# Minibinder design against a Bdellovibrionales cyclic nucleotide-binding domain

The target is a cyclic nucleotide-binding domain-containing protein from unclassified Bdellovibrionales.

Target sequence: MDFKSELGIELTTQQSIGGDKDAIILDDGEVLFRQGGPAKFFYIIHKGKIGLFNKSKDRFFLEEVMEQGEFLCEKHLFEELLLERYAVSLGKSEVLKVDINQMKQVLKDCPDWVRDLFNTINKRLISSLEILEKHQITDERLRKKIPLGKEQEEKIRKNILKK

Starting binder: MDDKSSFKFSSSELIEILMKLLNYKFEKSKIPFDIIIKYLDKLIDQYEEGDGSDDDEIEELEEYKEEIEEIVEFNKKQIEAVLESLKEKFG

Folding the sequences together gives this model.
Amino acid sequence: MDFKSELGIELTTQQSIGGDKDAIILDDGEVLFRQGGPAKFFYIIHKGKIGLFNKSKDRFFLEEVMEQGEFLCEKHLFEELLLERYAVSLGKSEVLKVDINQMKQVLKDCPDWVRDLFNTINKRLISSLEILEKHQITDERLRKKIPLGKEQEEKIRKNILKK
Amino acid sequence: MDDKSSFKFSSSELIEILMKLLNYKFEKSKIPFDIIIKYLDKLIDQYEEGDGSDDDEIEELEEYKEEIEEIVEFNKKQIEAVLESLKEKFG
């Protein structure tokens, strides 16, 4: 239900996507997934924020903040890759967890043009990003490493490394 | 963790999720095009500050901008058609 109005998507008669189903509740600093792990799920952020972190020489950098209505790991519906980043909750968050194999079964029952549309969208995105890179066009909306304060980085490092 | 307590969505719920994902991917794909258009507008402004001898360059940039806008509009129409078909087939 809550996703309908915020994403601008006209939903079917279904009132909620995982509405009262159990969302995963994440406390501040809690790790959702780790780089190198298997990609079994994708996620929808119901409330709150998830930070996507990468590691460079024992330092963790916040590359992206994902917010309500955004998706995580959805690329793994079409690519069998390992998780590429660490996902950590920034404040309290709620996420929906969707089994990739379940969605793959739904995609098998869909006409081929559904998969073709995803491929077309991805190709257009890649082509446009290549134009931006070729001409060295920058914009605040493009991904960049975001420095962390020492206390925040240490908290994130501790939570990520705790297995 | 991710045992049998993982959420089990109905087929109709999974279709709704798929529709949200399609729209999400389309909206994200527009961002680089919007940035390219902003850059083209900046170039056009630079040529317009000249003595007017660059009218051919301005026209070429405006035509390229229109081509970009047509791509975005075509993608939008494709997604709307797909979403409508999914709603008819599975709604």

Every structure and binding change described here is a computational prediction, not a measurement.

## 1. L14K, F26Y, S85E

On binder helix 1, L14 rests against target Q102, M103 and V106, and F26 grazes target I121. On helix 2, S85 meets target W113. For this binder, the edits are predicted to be binding-neutral, so the starting design remains the incumbent.

K14 retains target M103 and V106, while Y26 and E85 keep their predecessors' partners. Lysine's hydrocarbon stem probably stands in for part of the leucine.

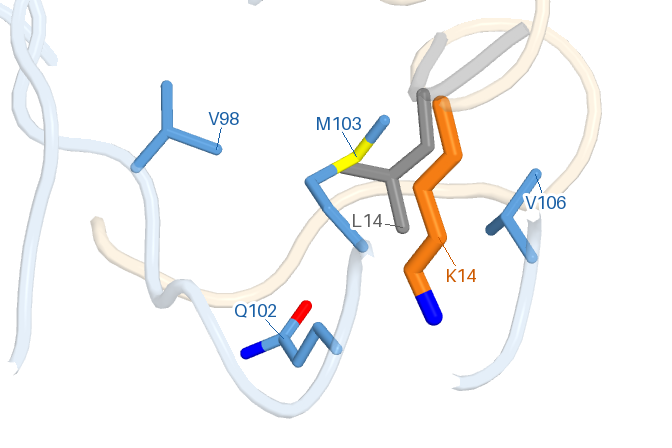
L14K beside target V98, Q102, M103 and V106, with the old side chain gray, the new one orange and target residues blue. These views use one predicted model apiece and draw its polar contacts as dashes; the text follows the consensus of the predictions, so the two can differ.

## 2. F7D, Q78Y

Binder loop residue F7 brushes target D22 and Q102, and Q78, on helix 2, lies against target L117. In silico, the pair should not alter affinity, and the incumbent stays.

Y78 adds hydrogen bonds to the backbone of target W113 and L117. However, D7 brings a like charge near target D22, and binder I79 loses target I121. Gains and losses may cancel, or all may be minor.

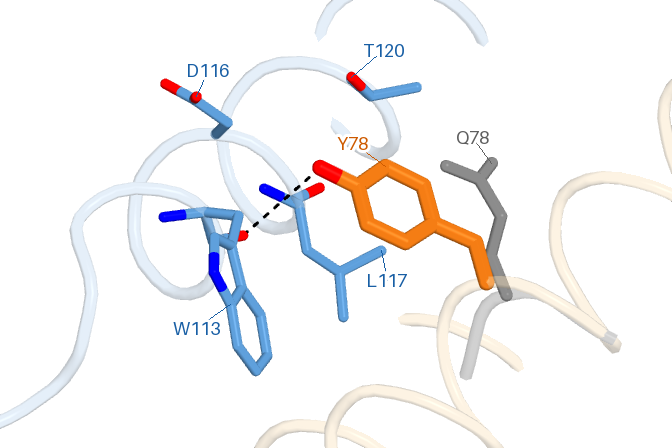
Q78Y with target W113, D116, L117 and T120.

## 3. K20N, Y24W

On binder helix 1, K20 contacts target L11 and I17, while Y24 covers target E70 and F71 and hydrogen-bonds to E70. This variant is predicted to be indistinguishable from the incumbent and is set aside.

W24 keeps those interactions and extends to target M66 and E74. N20 retains only target I17, and binder L18 and L21 lose target F118. The larger ring apparently fits, though contact lost elsewhere may offset its reach.

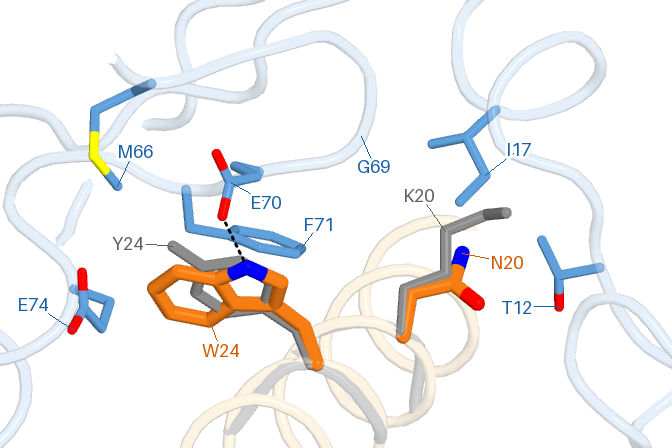
Y24W and K20N near target I17, M66, E70, F71 and E74.

## 4. I79A, E80Q, S85E

All three edits sit on binder helix 2. I79 contacts target L117 and I121, E80 has no consistent partner, and S85 meets target W113. The sequence containing them is predicted to bind more tightly and becomes the incumbent.

A79 and Q80 both touch L7 in the target's N-terminal loop, while E85 stays on target W113. Binder F26 also reaches that leucine, and binder K30 forms a salt bridge with target E6. A smaller side chain and a neutralized charge plausibly let this loop settle against the binder, though no edit is tested alone.

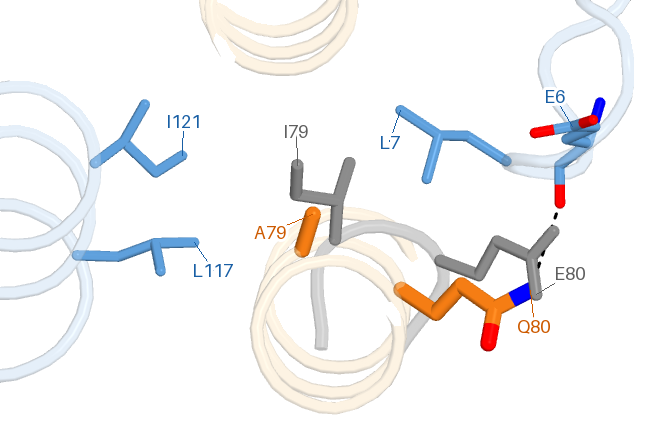
I79A and E80Q with target E6, L7, L117 and I121.

## 5. E16I, F74E

Binder E16, on helix 1, lies against target I17, and binder F74, on helix 2, skims target R124. In our computational screen, the pair is predicted to strengthen binding, and both edits carry forward.

I16 contacts target S16 as well as I17, plausibly a better match than a carboxylate beside a nonpolar side chain. Binder E74 complements the charge of target R124 but only grazes it in this model. Farther along, binder E85 gains target P111, and binder K89 reaches target C110 and the backbone of D109. The gain cannot be assigned to either edit.

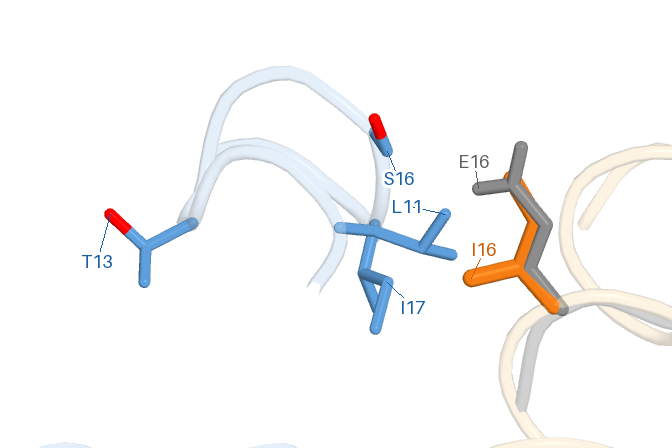
E16I with target L11, T13, S16 and I17.

## 6. F33I, L86A

F33, on binder helix 1, lies across R124 and S128 of a target helix. L86, on helix 2, has only slight contact with target C110. Applied to this binder, the edits yield a much looser predicted complex, and neither is kept.

I33 loses target R124 and hardly reaches S128, while A86 has no lasting contact. Binder Q80 and V82 also lose target L7 and V114, respectively. Short, branched isoleucine may lack the reach needed at position 33, although shrinking L86 could also unsettle helix 2.

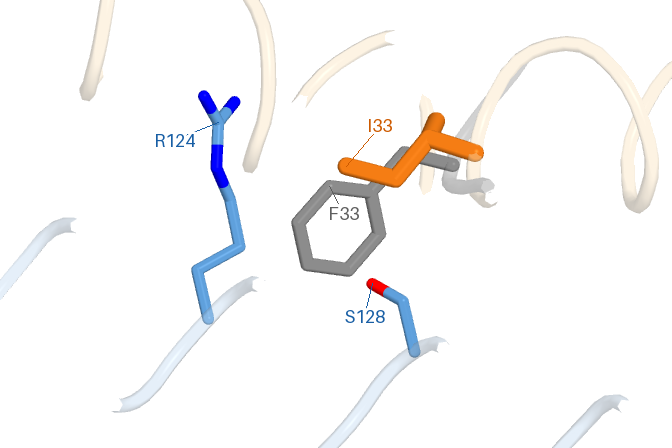
F33I with target R124 and S128.

## 7. E13Y, I31D, E85N

On binder helix 1, E13 brushes target G18 and I31 rests against target R141. On helix 2, E85 contacts target P111 and W113. For this binder, the edits are predicted to hinder binding severely, so the incumbent stands.

The variant cannot be placed reliably on the target, leaving no contacts to explain the result. Aspartate and asparagine both tend to form helices less readily than the residues they replace, but that cause is speculative.

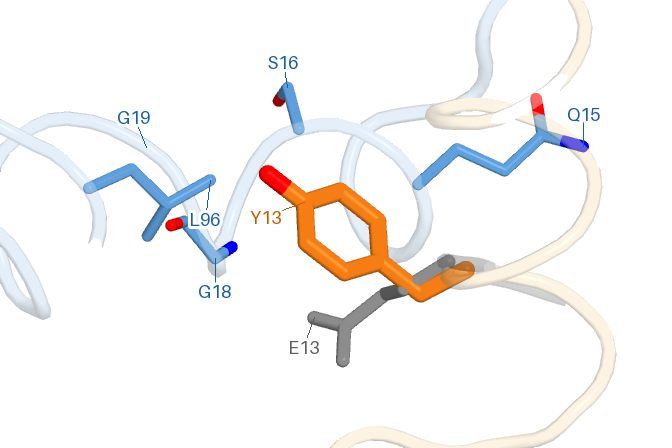
E13Y near target Q15, S16, G18, G19 and L96.

## 8. F33M, E74K, L83F

Binder F33 contacts target R124 and S128, binder E74 skims that arginine, and L83, on helix 2, sits against target L7 and I9. In silico, these edits should leave affinity about the same, and they are not retained.

M33 holds on to target R124, suggesting that a long, flexible side chain can replace the ring where isoleucine falls short. F83 keeps both nonpolar partners. K74 puts a like charge near target R124, while binder Q78 gains a hydrogen bond to it, so an acid at position 74 seems dispensable here.

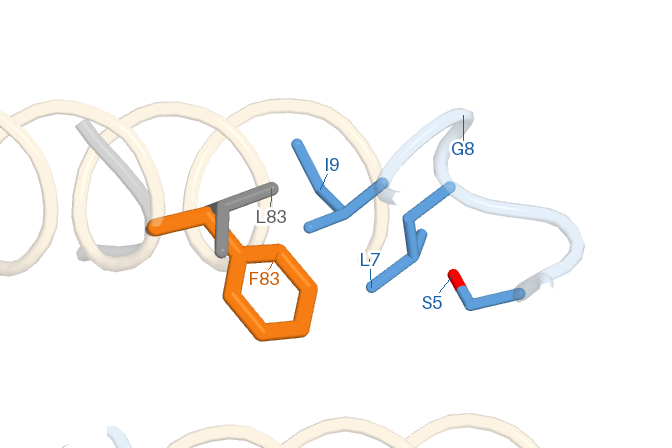
L83F with target S5, L7, G8 and I9.

## 9. N23W, Y24V

On binder helix 1, N23 lightly touches target F3, K4 and L7. Its neighbor Y24 covers target E70 and F71, with a hydrogen bond to E70. This variant is flagged as probably looser than the incumbent in the prediction, and is dropped.

W23 finds no stable partner, and V24 retains only target F71. Valine probably cannot span this stretch of target strand as tyrosine and tryptophan do, though the bulky W23 may share responsibility.

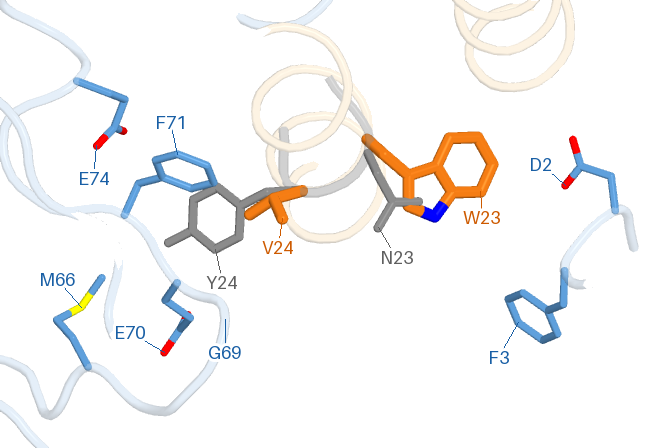
N23W and Y24V near target F3, M66, E70, F71 and E74.

## 10. L21V, P32W, L83S

On binder helix 1, L21 sits among target F71, E74 and F118, and P32 meets target L125, S128 and L129. On helix 2, L83 contacts target L7 and I9. The sequence containing these edits is predicted to bind far more loosely, and the incumbent is unchanged.

V21 keeps its partners and adds target F42, although a shorter side chain may fill the space less well. W32 reaches target R141 and L142, while binder I35 loses target L132, D139 and L142, suggesting crowding. S83 trades nonpolar contact for a hydrogen bond to the backbone of target L7. Any of the three could contribute.

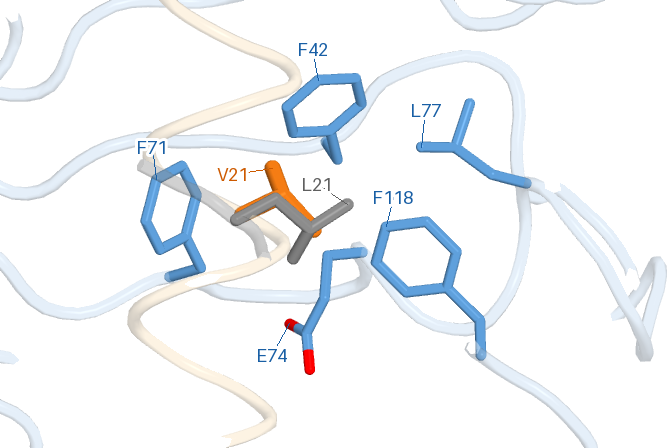
L21V with target F42, F71, E74, L77 and F118.

## 11. P32A, Q78Y, V82I

Binder P32 meets target L125, S128 and L129. On helix 2, Q78 touches target L117, and V82 contacts target W113, V114 and L117. In our computational screen, the combination is predicted to strengthen binding, making it the incumbent.

Y78 now spans target L117, T120 and I121, and I82 contacts target L117 and F118. A32 touches target L142, while binder K25 and E27 gain hydrogen bonds to target N122 and S5, respectively. Removing proline may relax helix 1 as the larger side chains cover more nonpolar surface. Q78Y brings no predicted gain in variant 2, so any benefit from it may depend on the accompanying residues.

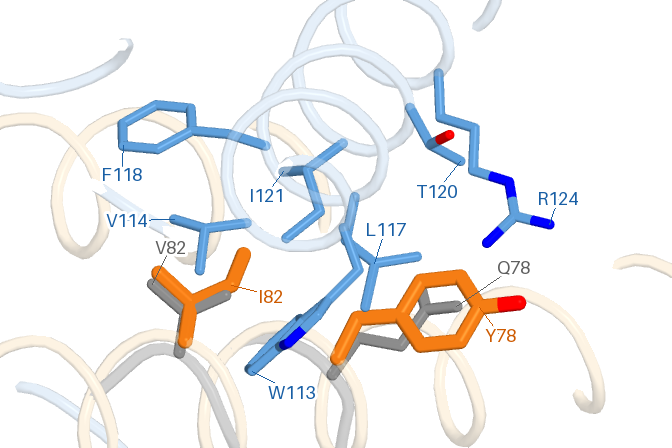
V82I and Q78Y beside target W113, V114, L117, F118, T120 and I121.

## 12. F7D, K8Y, K20W

In the binder's opening loop, F7 contacts target K97, and K8 brushes target D22 and Q102. On helix 1, K20 touches target I17. Applied here, the edits yield a binder predicted to be equivalent to the incumbent, which stays.

D7 again approaches the like-charged target D22, and Y8 remains peripheral. W20 exchanges target I17 for T13, Q14 and F71. These positions appear permissive, with added aromatic surface bringing no net benefit.

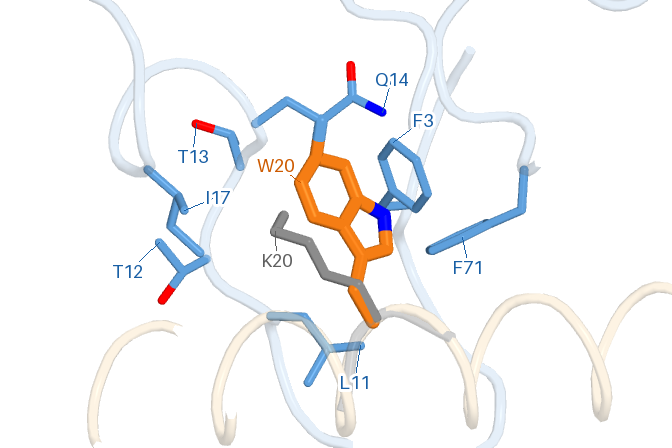
K20W near target L11, T13, Q14, I17 and F71.

## 13. K20M, Y24H

Binder K20 touches target I17, and binder Y24 lies over target E70 and F71, hydrogen-bonding to E70. For this binder, the pair is expected to be binding-neutral and does not carry forward.

M20 shifts to target L11. H24 keeps both partners without the hydrogen bond, while binder K28 forms a salt bridge with target E70. A smaller ring seems sufficient, possibly helped by that bridge.

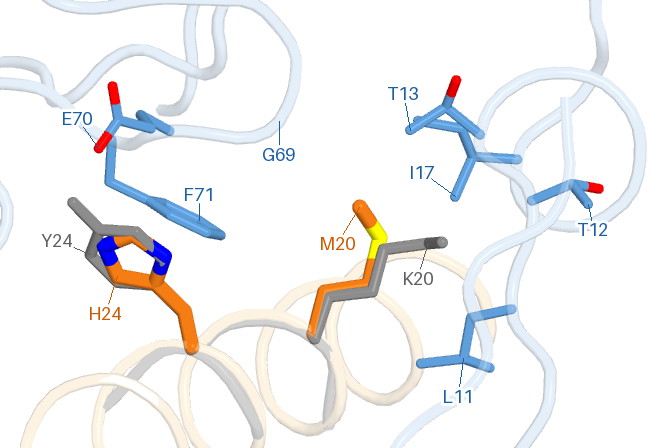
Y24H and K20M with target L11, I17, E70 and F71.

## 14. F7D, Y24F, E27K

Binder F7 contacts target K97, and Y24 retains its hold on target E70 and F71. E27, on helix 1, hydrogen-bonds to target S5 and the backbone of E6. In silico, these edits should not alter affinity, and the incumbent remains.

D7 has no persistent partner. K27 touches target E6 without either hydrogen bond, and binder K30 loses its salt bridge there. F24 still covers target E70 and F71, which suggests that the ring matters more than the hydroxyl.

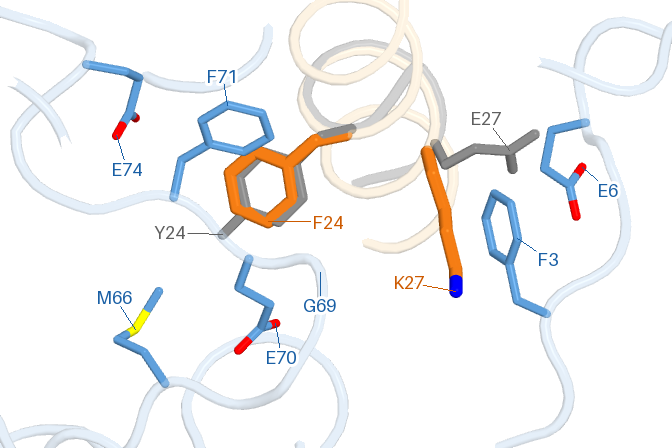
Y24F and E27K near target F3, E6, E70 and F71.

## 15. L22R, I36E

On binder helix 1, L22 contacts target F118, and I36 lies against target S128, I131 and L132. The prediction flags this variant as probably indistinguishable from the incumbent, so it is passed over.

R22 stays on target F118. E36 keeps target I131 and L132 and hydrogen-bonds to S128. Both charged residues have hydrocarbon stems that likely preserve some of the nonpolar contact.

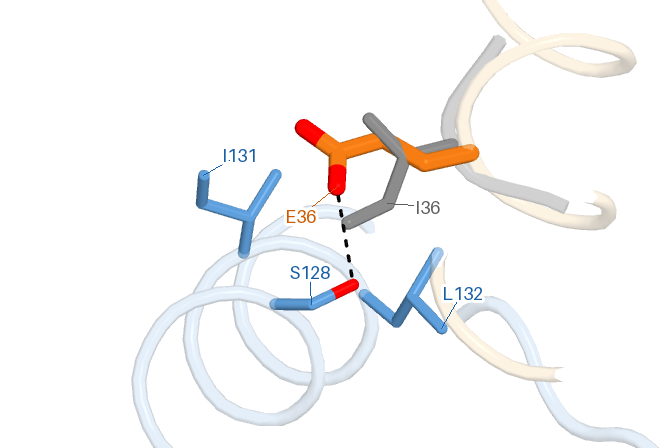
I36E with target S128, I131 and L132.

## 16. K28R, I35A

On binder helix 1, K28 contacts target L125 and L142, and I35 meets target L132, D139 and L142. The sequence containing both edits is predicted to bind with unchanged tightness and is not adopted.

R28 adds a salt bridge to target E70 and a hydrogen bond to the backbone of target L142. A35 only skims target L132, I137 and D139, and binder Y24 loses its hydrogen bond. Arginine may compensate for these losses, or position 35 may contribute little.

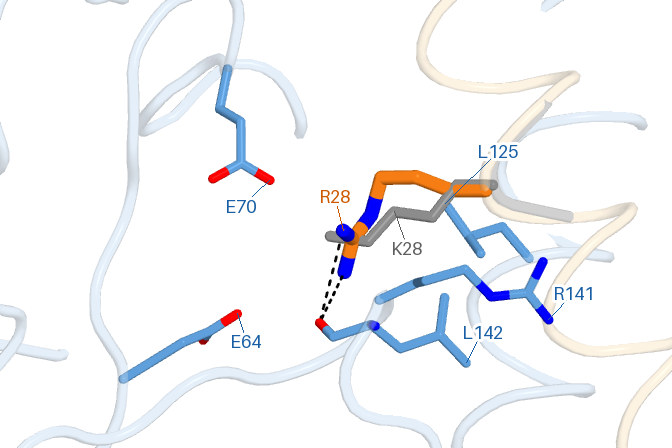
K28R with target E64, E70, L125, R141 and L142.

## The final design

Variant 11 is the best overall, combining E16I, P32A, F74E, Q78Y, I79A, E80Q, V82I and S85E. It is predicted to bind far more tightly than the starting design, with a confidently modelled interface.

Final binder: MDDKSSFKFSSSELIIILMKLLNYKFEKSKIAFDIIIKYLDKLIDQYEEGDGSDDDEIEELEEYKEEIEEIVEENKKYAQAILEELKEKFG

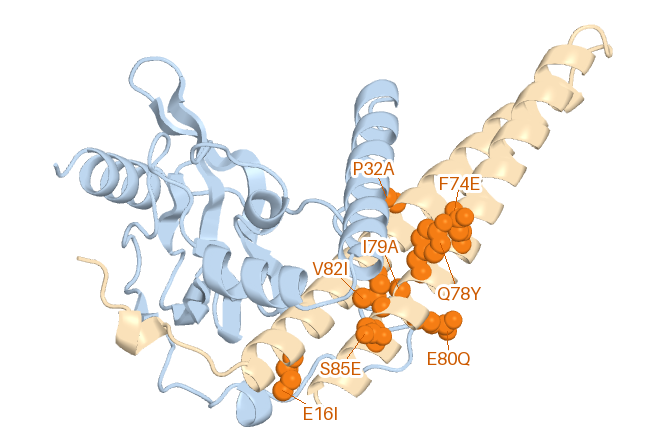
The final complex, with the target pale blue, the binder pale orange and side chains that differ from the start as orange spheres.

## What this target wants

The predictions favor a nonpolar face on binder helix 1. Binder I17, L18 and L21 together cover target F42, I44, F71, M103, L107 and F118, although the first two are never varied. Position 24 suits an aromatic ring over target E70 and F71. Position 33 suits phenylalanine or methionine, which both reach target R124. The best model also has isoleucine at 16, against target I17, and alanine at 32.

On helix 2, the favored combination places Y78 and I82 along target L117, F118 and I121, with E85 beside target W113. A small residue at 79 and leucine or phenylalanine at 83 accommodate target L7 and I9.

Binder positions 7, 8, 14, 20, 22 and 36 appear tolerant, and extra hydrogen bonds or salt bridges do not reliably improve predicted binding. The edits to avoid are short, branched residues at 21, 24 or 33, tryptophan at 23 or 32, serine at 83, alanine at 86, and the combination of E13Y, I31D and E85N. Each is tested only alongside other edits, so these cautions apply most firmly to the combinations tried.